Scientist: The target is the iron donor protein CyaY from Rickettsiales endosymbiont of Stachyamoeba lipophora: MQMNVIAKAKEEIEVLFDLIDAYDEYEVDLTQGILYIETDFGSYVINVHEVMQELWVSSPKTGAHHFKFDIIQQQWITAKNKELRELFTTELNIKF

The starting antibody Fv, numbered sequentially along each chain, is: VH: QVQLVQSGAEVKKPGSSVKVSCKASGGDFNEDAFSWVRQAPGQGLEWMGGIDPSNGGTNYAQKFQGRVTITADESTSTAYMELSSLRSEDTAVYYCARLVDQGVNDLTLDIWGQGTMVTVSS VL: DIQMTQSPSTLSASVGDRVTITCRASQSIDNSLAWYQQKPGKAPKLLIYKASRLVSGVPSRFSGSGSGTEFTLTISSLQPDDFATYYCQQGYDLPITFGGGTKVEIK

Modelled complex:
């Protein structure tokens, strides 16, 4: 159980890396499983929290977000029902 | 060890609704996902939909979209399935089961309730 | 939706026989296939996940194989407790879907 959620989180980080790297306005780096996104308004840090089995995002606009994977909805969702890809659509105008 | 106990058998008339309950014990209800599967007499298994109790998120099989409602009550650790506009072909045993991802996209039903017979007849 | 086709629908066998049941998916599901055993009046019981991984407590005479679209469940030496109906199920995508079942009967 623990291993499969972590694998999903790593896959999602790679999807984000590949997709956001296509945008000229952002500098993107994936090093040792940590995704860094540099923008003109600050830096995002995205990593897997293995103990909590969560995908963590630090946003310069909105602060810390802790996403759990929902196997019913097939989405990464916070306790406040915020969806991961919606965060990046809203804050970085990413098209998924 | 999680156990799932379902409500008792029901006899219903066509056009009515049925609501079946599934009480979970021995685990953390909000950490699990739950599904409903039905089986008509002498027939195979048919996934109806599921719920994540922690956020109330649902997913329904297209065949049942619009007639099925799946809910959860955290305070009683109970999931519910309501099927409306019943027809004779809805006569079946209705199971609740825990949905688990055993790997990357390897969804299984590892723990099952005992089943609830719902009979629809005029 | 991913369609699962299971064969045979009914199989007659004797205690000690080697039994093989097949399951085909309408598209590749990698190895995301489960097998269930169901006895009359009882809920299904998960036997195998990820095509070949036995659930703890399931006898070693049960084995699963396959990947992509073709899968098999094998019972190496059928025992009296094994007369039941068996279902395959893909877990690759929602909605999860089941094969039509194989009833294993005493010959």
């Amino acid at each position: 159980m623990q291993m499969n959620v972590i694998a999903k989180a790593k896959e999602e980080i790679e999807v984000l890396f590949d997709l956001i790297d296509a945008y000229d306005e952002y500098e993107v780096d994936l090093t040792q499983g940590i995704l860094y996104i540099e923008t003109d308004f600050g830096s995002y840090v995205i990593n897997v929290h293995e103990v909590m089995q969560e995908l963590w995002v630090s946003s310069p606009k909105t602060g810390a977000h802790h996403f759990k994977f929902d196997i019913i909805q097939q989405q990464w969702i916070t306790a406040k029902n915020k969806e991961l890809r919606e965060l990046f659509t809203t804050e970085l105008n990413i098209k998924f | 060890q999680v156990q799932l106990v379902q409500s008792g058998a029901e006899v219903k008339k066509p056009g009515s609704s049925v609501k079946v309950s599934c009480k979970a014990s021995g685990g953390d209800f909000n950490e699990d996902a739950f599904s409903w599967v039905r089986q008509a007499p002498g027939q195979g298994l048919e996934w109806m939909g599921g719920i994540d109790p922690s956020n109330g998120g649902t997913n329904y099989a297209q065949k049942f979209q619009g007639r099925v409602t799946i809910t959860a009550d955290e305070s009683t650790s109970t999931a519910y399935m309501e099927l409306s506009s019943l027809r004779s072909e809805d006569t079946a045993v209705y199971y609740c089961a825990r949905l688990v991802d055993q790997g990357v996209n390897d969804l299984t039903l590892d723990i099952w309730g005992q089943g609830t017979m719902v009979t629809v007849s005029s | 939706d991913i369609q699962m086709t299971q064969s045979p629908s009914t199989l007659s066998a004797s205690v000690g026989d080697r039994v093989t049941i097949t399951c085909r998916a309408s598209q590749s599901i990698d190895n995301s296939l489960a097998w269930y055993q169901q006895k009359p009046g009882k809920a299904p019981k998960l036997l195998i996940y990820k095509a070949s991984r036995l659930v703890s407590g399931v006898p070693s005479r049960f084995s699963g194989s396959g990947s992509g679209t073709e899968f098999t469940l094998t019972i190496s030496s059928l025992q009296p407790d094994d007369f039941a109906t068996y279902y395959c199920q893909q877990g690759y995508d929602l909605p999860i879907t089941f094969g039509g079942g194989t009833k294993v009967e005493i010959k």

Colleague: All structures and binding effects here are computed predictions, not measurements.

Scientist: The first step is heavy-chain p.Gln102Thr, in CDR-H3. Is that a gain or a loss for binding?

Colleague: A large predicted loss, so the starting design stays. The glutamine only grazes target Asn4, yet the threonine variant has no reliable pose. So faint a contact doesn't explain the drop.

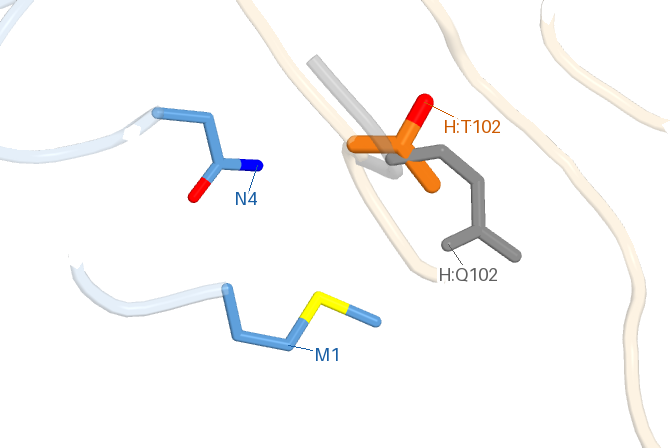
Heavy-chain p.Gln102Thr is overlaid on the earlier pose near target Met1 and Asn4, with the old side chain gray, the new one orange and target residues blue. Throughout, dashed lines are the polar contacts of just the one model drawn; a bond that most other predictions lack is treated as absent in the text.

Scientist: Is heavy-chain p.Asp52Asn, in CDR-H2, an improvement over the running best?

Colleague: Yes, a predicted improvement, and it is carried forward. The aspartate rests against target Asp70 and Ile72, bringing two negative charges together. Asparagine keeps that packing and hydrogen-bonds to target Asp70. A neutral amide of similar size probably turns repulsion into attraction.

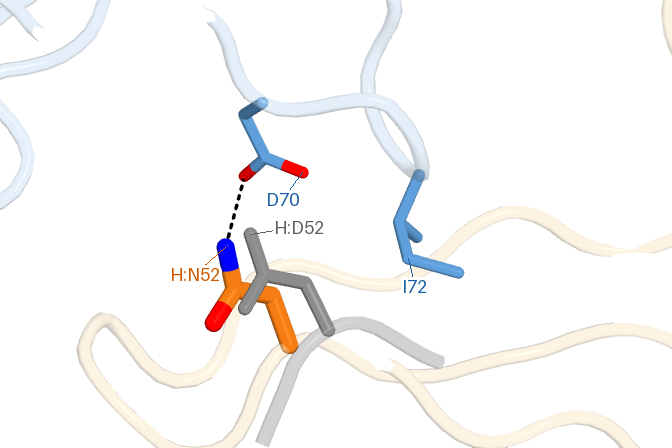
Heavy-chain p.Asp52Asn is shown with target Asp70 and Ile72.

Scientist: Does heavy-chain p.Ser54Ala, in the same loop, enhance binding?

Colleague: No, predicted binding is about the same, and serine stays. Either residue merely brushes target Ala79, so the hydroxyl seems to contribute little.

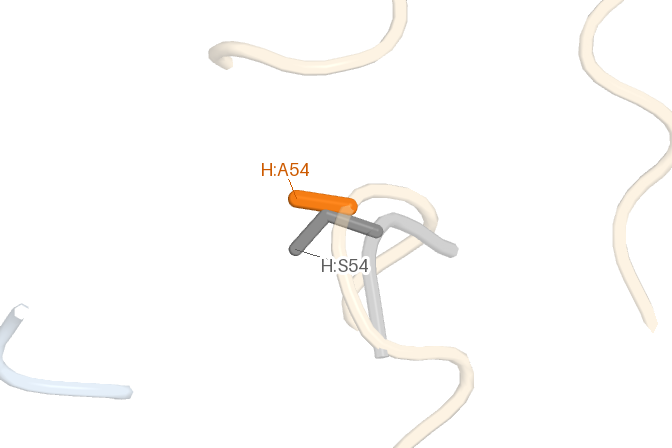
Heavy-chain p.Ser54Ala is shown with no target residue near enough to draw.

Scientist: Now heavy-chain p.Ser54Ala comes with heavy-chain p.Asp101Leu in CDR-H3 and light-chain p.Leu94Phe in CDR-L3. Gain or loss?

Colleague: Seemingly neither; the prediction is a wash, and none is kept. Heavy-chain Asp101 only skims target Asn4, Lys8 and Ile71 in the running best, whereas leucine lies against target Phe69 and Ile71. The light-chain phenylalanine keeps the contact with target Ile72 and adds Ile71 and Gln74, while heavy-chain Ala54 has no lasting contact. Elsewhere, heavy-chain Glu31 gains a salt bridge to target Lys68, and the heavy-chain Val104 backbone a hydrogen bond to target Lys8. More contacts need not make a better design.

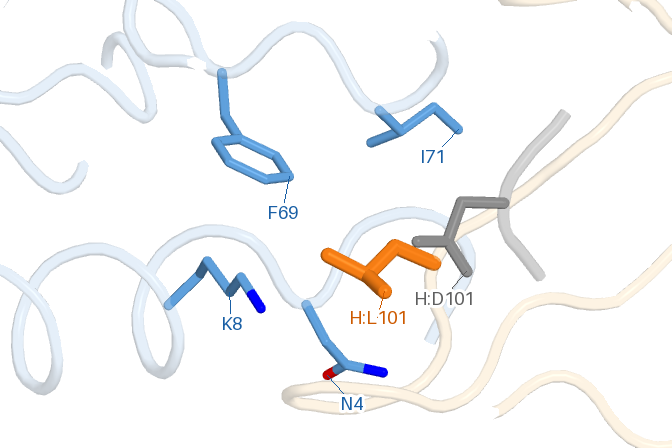
Heavy-chain p.Asp101Leu is shown with target Asn4, Lys8, Phe69 and Ile71.

Scientist: Does heavy-chain p.Leu99Asn, in CDR-H3, improve on the running best?

Colleague: No, it is a large predicted setback and is dropped. Leucine sits against target Ile71, and with asparagine the complex cannot be placed confidently. A polar amide is probably a poor partner for that hydrophobic side chain.

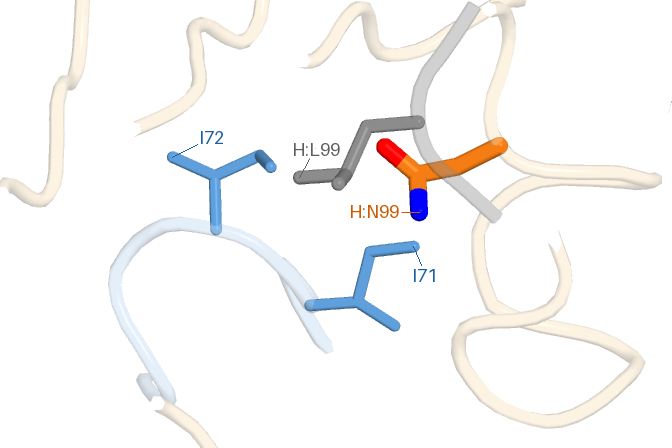
Heavy-chain p.Leu99Asn is shown with target Ile71 and Ile72.

Scientist: Do heavy-chain p.Asn52Phe and p.Asn55Ser in CDR-H2, with p.Val104Asp in CDR-H3, enhance binding?

Colleague: No, they reduce predicted binding and are not kept. Phenylalanine presses on target Phe69, Asp70 and Ile72 but cannot make the asparagine's hydrogen bond to Asp70. Serine preserves heavy-chain Asn55's bond to target Asp70 and its contact with target Ile77. The aspartate hardly reaches target Asn4, where valine makes close contact. Heavy-chain Leu107 also loses target Ile71, although heavy-chain Glu31 gains a salt bridge to target Lys68. The losses may outweigh the gains, but no one replacement can be blamed.

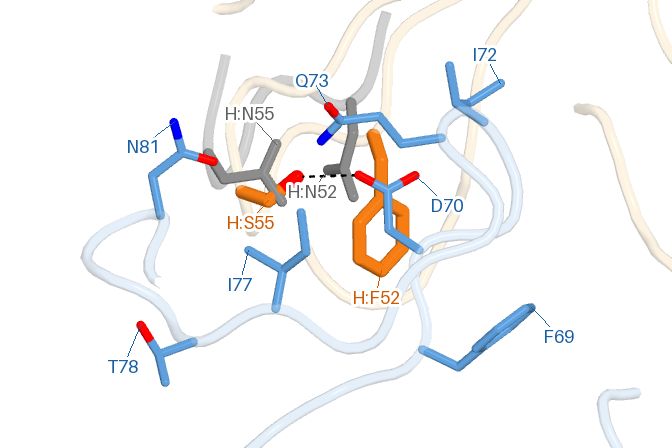
Heavy-chain p.Asn55Ser and p.Asn52Phe are shown among target residues including Phe69, Asp70, Ile72 and Ile77.

Scientist: In your view, are heavy-chain p.Gly50Asn in CDR-H2, heavy-chain p.Leu99Val and light-chain p.Leu94Asn together a gain or a loss?

Colleague: A large computed loss, with no dependable pose, so the running best stands. The glycine lightly touches target Ile72, heavy-chain Leu99 covers target Ile71, and light-chain Leu94 covers target Ile72. Shortening one leucine and making the other polar could uncover this hydrophobic pair, while replacing glycine could crowd it.

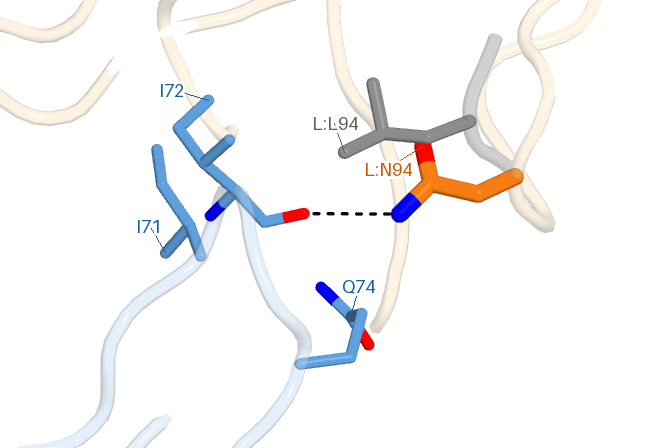
Light-chain p.Leu94Asn is shown with target Ile71, Ile72 and Gln74.

Scientist: Is the CDR-H2 combination of heavy-chain p.Ile51Gln, p.Asn55Asp and p.Asn59Val an improvement?

Colleague: No, it is predicted to be far worse and is discarded. In the running best, heavy-chain Ile51 grazes target Ile72, heavy-chain Asn55 bonds to target Asp70 and leans on Ile77, and heavy-chain Asn59 lies against target Ile72 and bonds to its backbone. The variant has no trustworthy pose, but aspartate would plausibly repel target Asp70, and valine's side chain cannot hydrogen-bond.

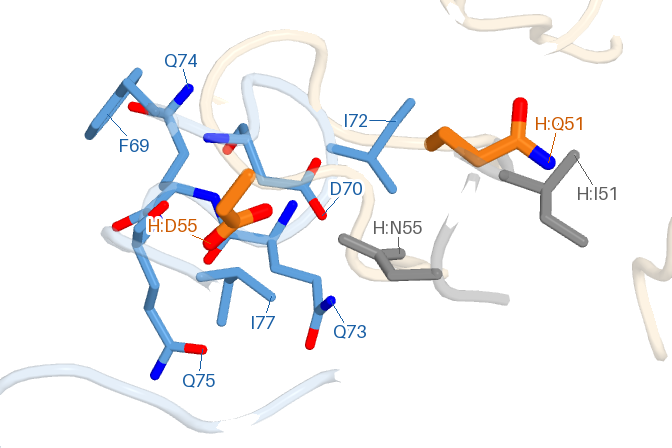
Heavy-chain p.Asn55Asp and p.Ile51Gln are overlaid on the earlier pose near target residues including Asp70, Ile72, Gln73 and Ile77.

Scientist: Does heavy-chain p.Ile51Trp alone enhance binding?

Colleague: No, it reduces modelled binding, so isoleucine stays. Both residues scarcely meet target Ile72, so the contacts offer no explanation. The bulky ring may disturb the loop's own packing.

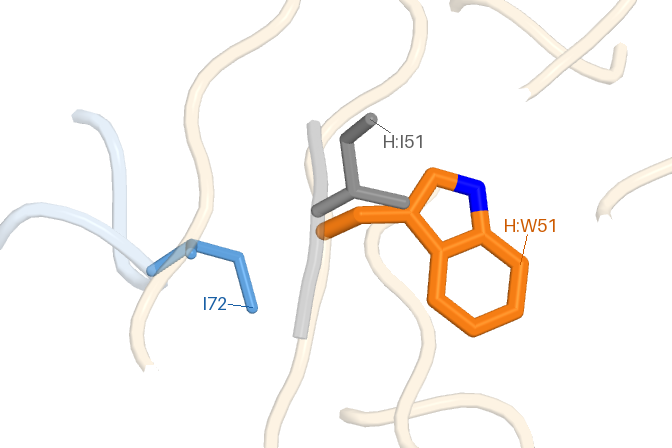
Heavy-chain p.Ile51Trp is shown with target Ile72.

Scientist: Is light-chain p.Arg53His, in CDR-L2, a gain or a loss?

Colleague: Neither, by prediction, and arginine stays. Neither side chain holds a consistent contact with the target, which probably explains why size and charge matter little here.

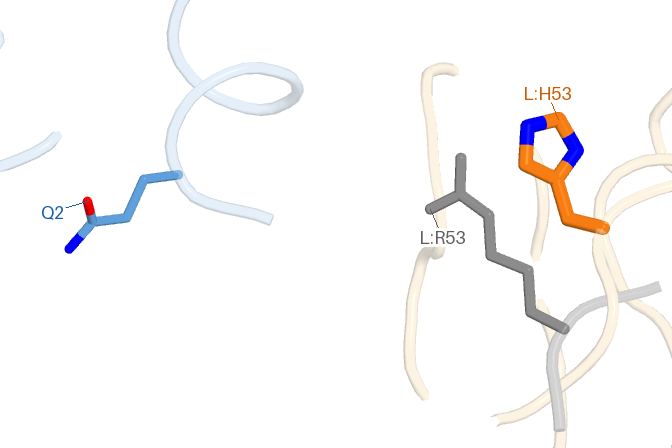
Light-chain p.Arg53His is shown with target Gln2.

Scientist: Is heavy-chain p.Asn59Gln an improvement over the running best?

Colleague: No, it is a predicted setback and is not kept. Glutamine still rests on target Ile72 but loses the hydrogen bond to its backbone. The extra methylene probably puts the amide out of position, and a bond gained between the heavy-chain Asp101 backbone and target Asn4 apparently doesn't compensate.

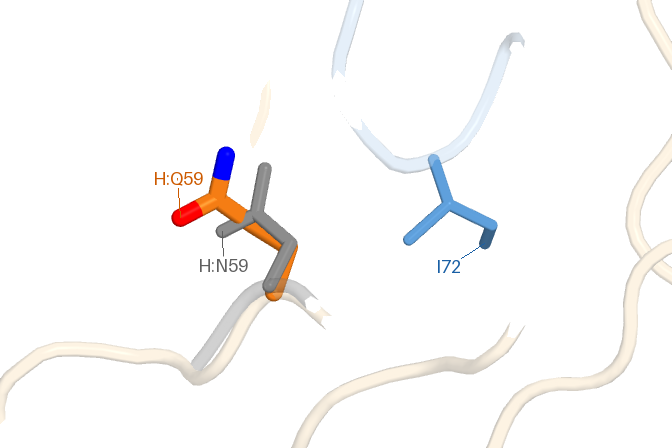
Heavy-chain p.Asn59Gln is shown with target Ile72.

Scientist: Does combining heavy-chain p.Phe34Tyr in CDR-H1, heavy-chain p.Val104Leu and light-chain p.Arg53Thr enhance binding?

Colleague: No, expected binding is essentially unaltered, and none is carried forward. Either aromatic residue just brushes target Ile72. Leucine meets target Asn4 more loosely than valine does, and the light-chain position has no stable contact before or after. These changes look peripheral.

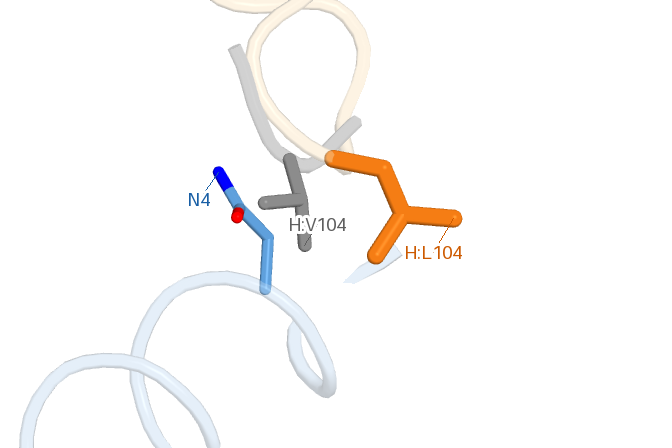
Heavy-chain p.Val104Leu is shown with target Asn4.

Scientist: What about heavy-chain p.Gly50Asn and p.Gly57Asp in CDR-H2, with p.Leu107Val in CDR-H3: gain or loss?

Colleague: A large predicted loss, without a convincing pose, so all are dropped. Both glycines lightly touch target Ile72, the second also Gln73, and the leucine nestles against target Ile71. Added side chains may crowd or reshape CDR-H2, and valine may be too short, but this step cannot separate those effects.

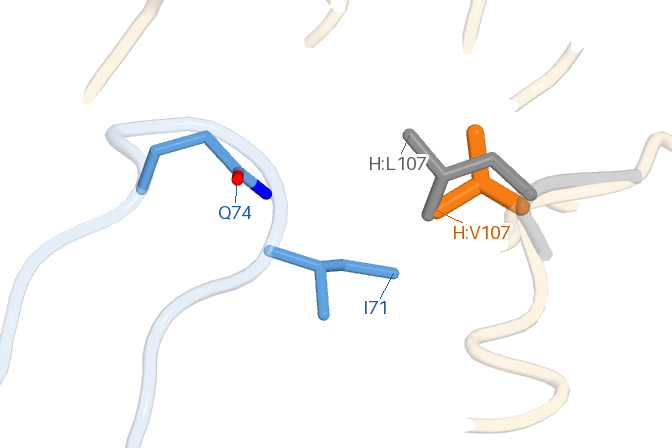
Heavy-chain p.Leu107Val is overlaid on the earlier pose near target Ile71 and Gln74.

Scientist: Do heavy-chain p.Phe34Tyr and p.Gln102Val, with light-chain p.Ile96Leu in CDR-L3, improve on the running best?

Colleague: Yes, a predicted improvement, and all three are carried forward. The glutamine has no persistent contact in the design being replaced, whereas valine settles against the hydrophobic target Met1. Neighbouring heavy-chain Asp101 gains packing and a backbone-to-backbone hydrogen bond with target Met3, plus a salt bridge to target Lys8. The tyrosine, like phenylalanine, only grazes target Ile72, and neither light-chain residue steadily engages the target.

A nonpolar side chain may help seat CDR-H3 on the target's N-terminus, which would fit the poor result with similarly shaped but polar threonine. Still, the backgrounds differ, and the credit belongs to the three replacements together.

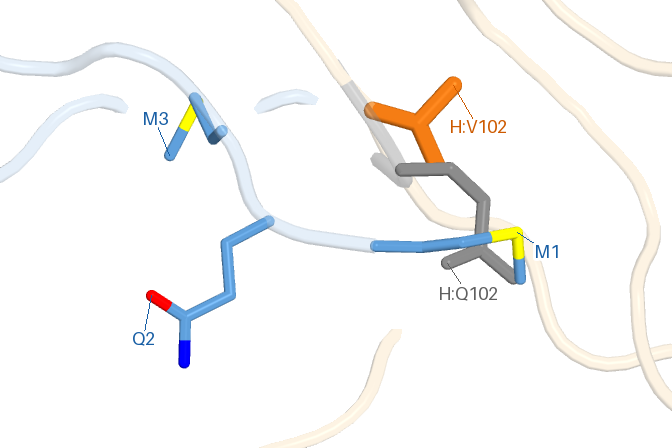
Heavy-chain p.Gln102Val is shown with target Met1, Gln2 and Met3.

Scientist: Do heavy-chain p.Asn59Arg, p.Val102Leu and p.Leu107Glu enhance binding?

Colleague: No, they sharply reduce predicted binding and are discarded. No reliable pose emerges. The outgoing residues respectively bond to the target Ile72 backbone, touch target Met1 and cover target Ile71. Arginine may be too long to preserve that bond, and glutamate would put charge against a hydrophobic surface. The new leucine's own effect is unknown.

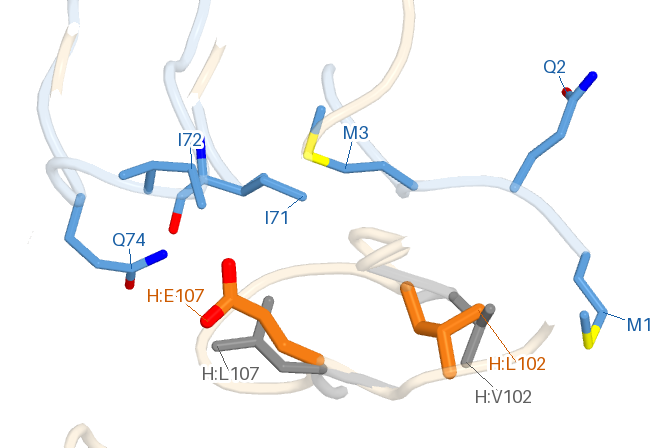
Heavy-chain p.Val102Leu and p.Leu107Glu are overlaid on the earlier pose near target residues including Met1, Met3, Ile71 and Ile72.

Scientist: Is heavy-chain p.Gly50Pro a gain or a loss?

Colleague: A large modelled loss, so glycine stays. It makes only glancing contact with target Ile72, yet the proline variant cannot be placed with confidence. Lost contact hardly accounts for that; proline's ring may distort the backbone or take up needed room.

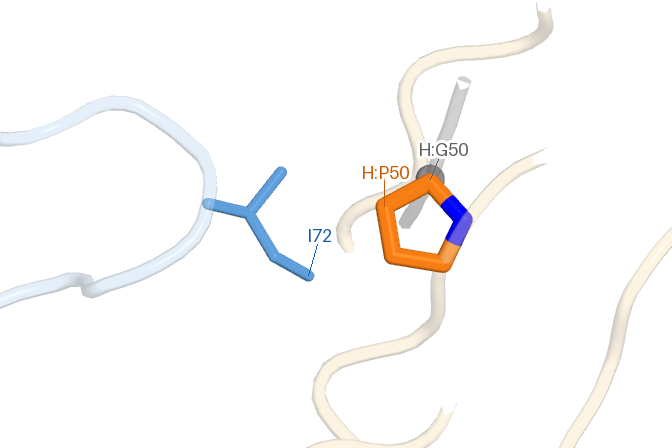
Heavy-chain p.Gly50Pro is shown with target Ile72.

Scientist: Are heavy-chain p.Ala33Ile in CDR-H1, p.Thr58Ile in CDR-H2 and p.Leu107Arg an improvement?

Colleague: No, they are predicted to be far worse and are not kept. The alanine fits against target Ile71 and Ile72, the threonine skims target Ile72 and Gln73, and the leucine covers target Ile71. With no dependable new pose, I can only infer that isoleucine overfills the alanine's space or that arginine's charge suits the patch poorly.

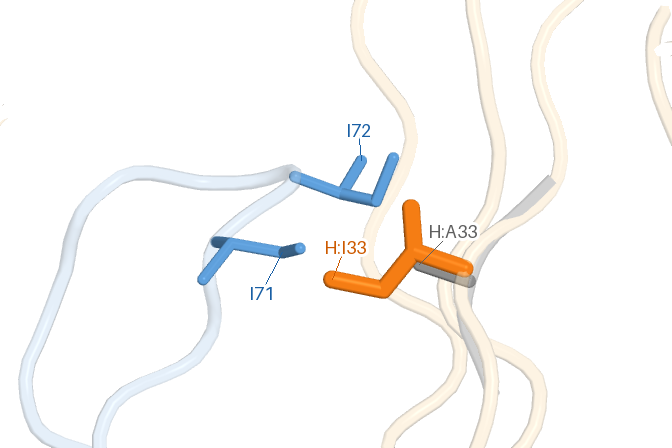
Heavy-chain p.Ala33Ile is overlaid on the earlier pose near target Ile71 and Ile72.

Scientist: Which design is best overall?

Colleague: The one carrying heavy-chain p.Phe34Tyr, p.Asp52Asn and p.Gln102Val with light-chain p.Ile96Leu. It is predicted to be far better than the start, with moderate confidence in its interface. Its sequence is: VH: QVQLVQSGAEVKKPGSSVKVSCKASGGDFNEDAYSWVRQAPGQGLEWMGGINPSNGGTNYAQKFQGRVTITADESTSTAYMELSSLRSEDTAVYYCARLVDVGVNDLTLDIWGQGTMVTVSS VL: DIQMTQSPSTLSASVGDRVTITCRASQSIDNSLAWYQQKPGKAPKLLIYKASRLVSGVPSRFSGSGSGTEFTLTISSLQPDDFATYYCQQGYDLPLTFGGGTKVEIK

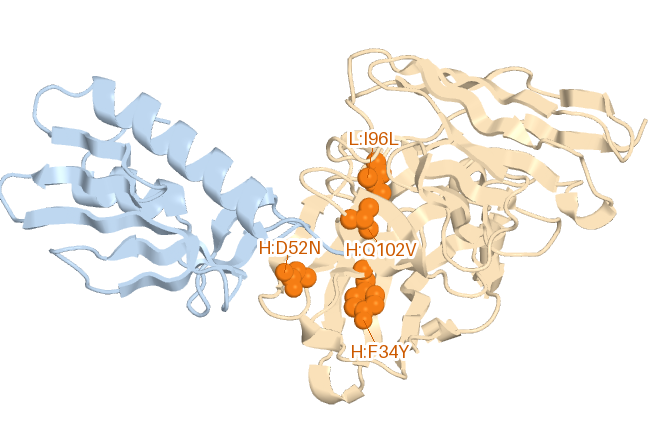
The whole final complex is shown with the target pale blue, the binder pale orange and side chains that differ from the start as orange spheres.

Scientist: What does this target want from a binder?

Colleague: The predictions favor a hydrophobic cradle for target Ile71 and Ile72, formed by small heavy-chain Ala33, heavy-chain Leu99 and Leu107, and light-chain Leu94. Beside it they favor neutral hydrogen-bonding side chains: heavy-chain Asn52 and Asn55 for target Asp70, and heavy-chain Asn59, where length seems to matter, for the target Ile72 backbone.

At the target's N-terminus, they favor surrounding Met1 with nonpolar heavy-chain Val102, along with heavy-chain Asp110 and light-chain framework Leu46 and Tyr49. Heavy-chain Asp101 and Gly103 pair backbones with target Met3 and Asn4. Target Lys8 takes a salt bridge from heavy-chain Asp101 and hydrogen-bonds with heavy-chain Asn105 and the Val104 backbone.

They argue against negative charge beside target Asp70, polar residues in the cradle, and heavy-chain Pro50, Trp51 or Thr102. Shortening the cradle's leucines or enlarging its alanine also looks risky, though that evidence comes from combined replacements.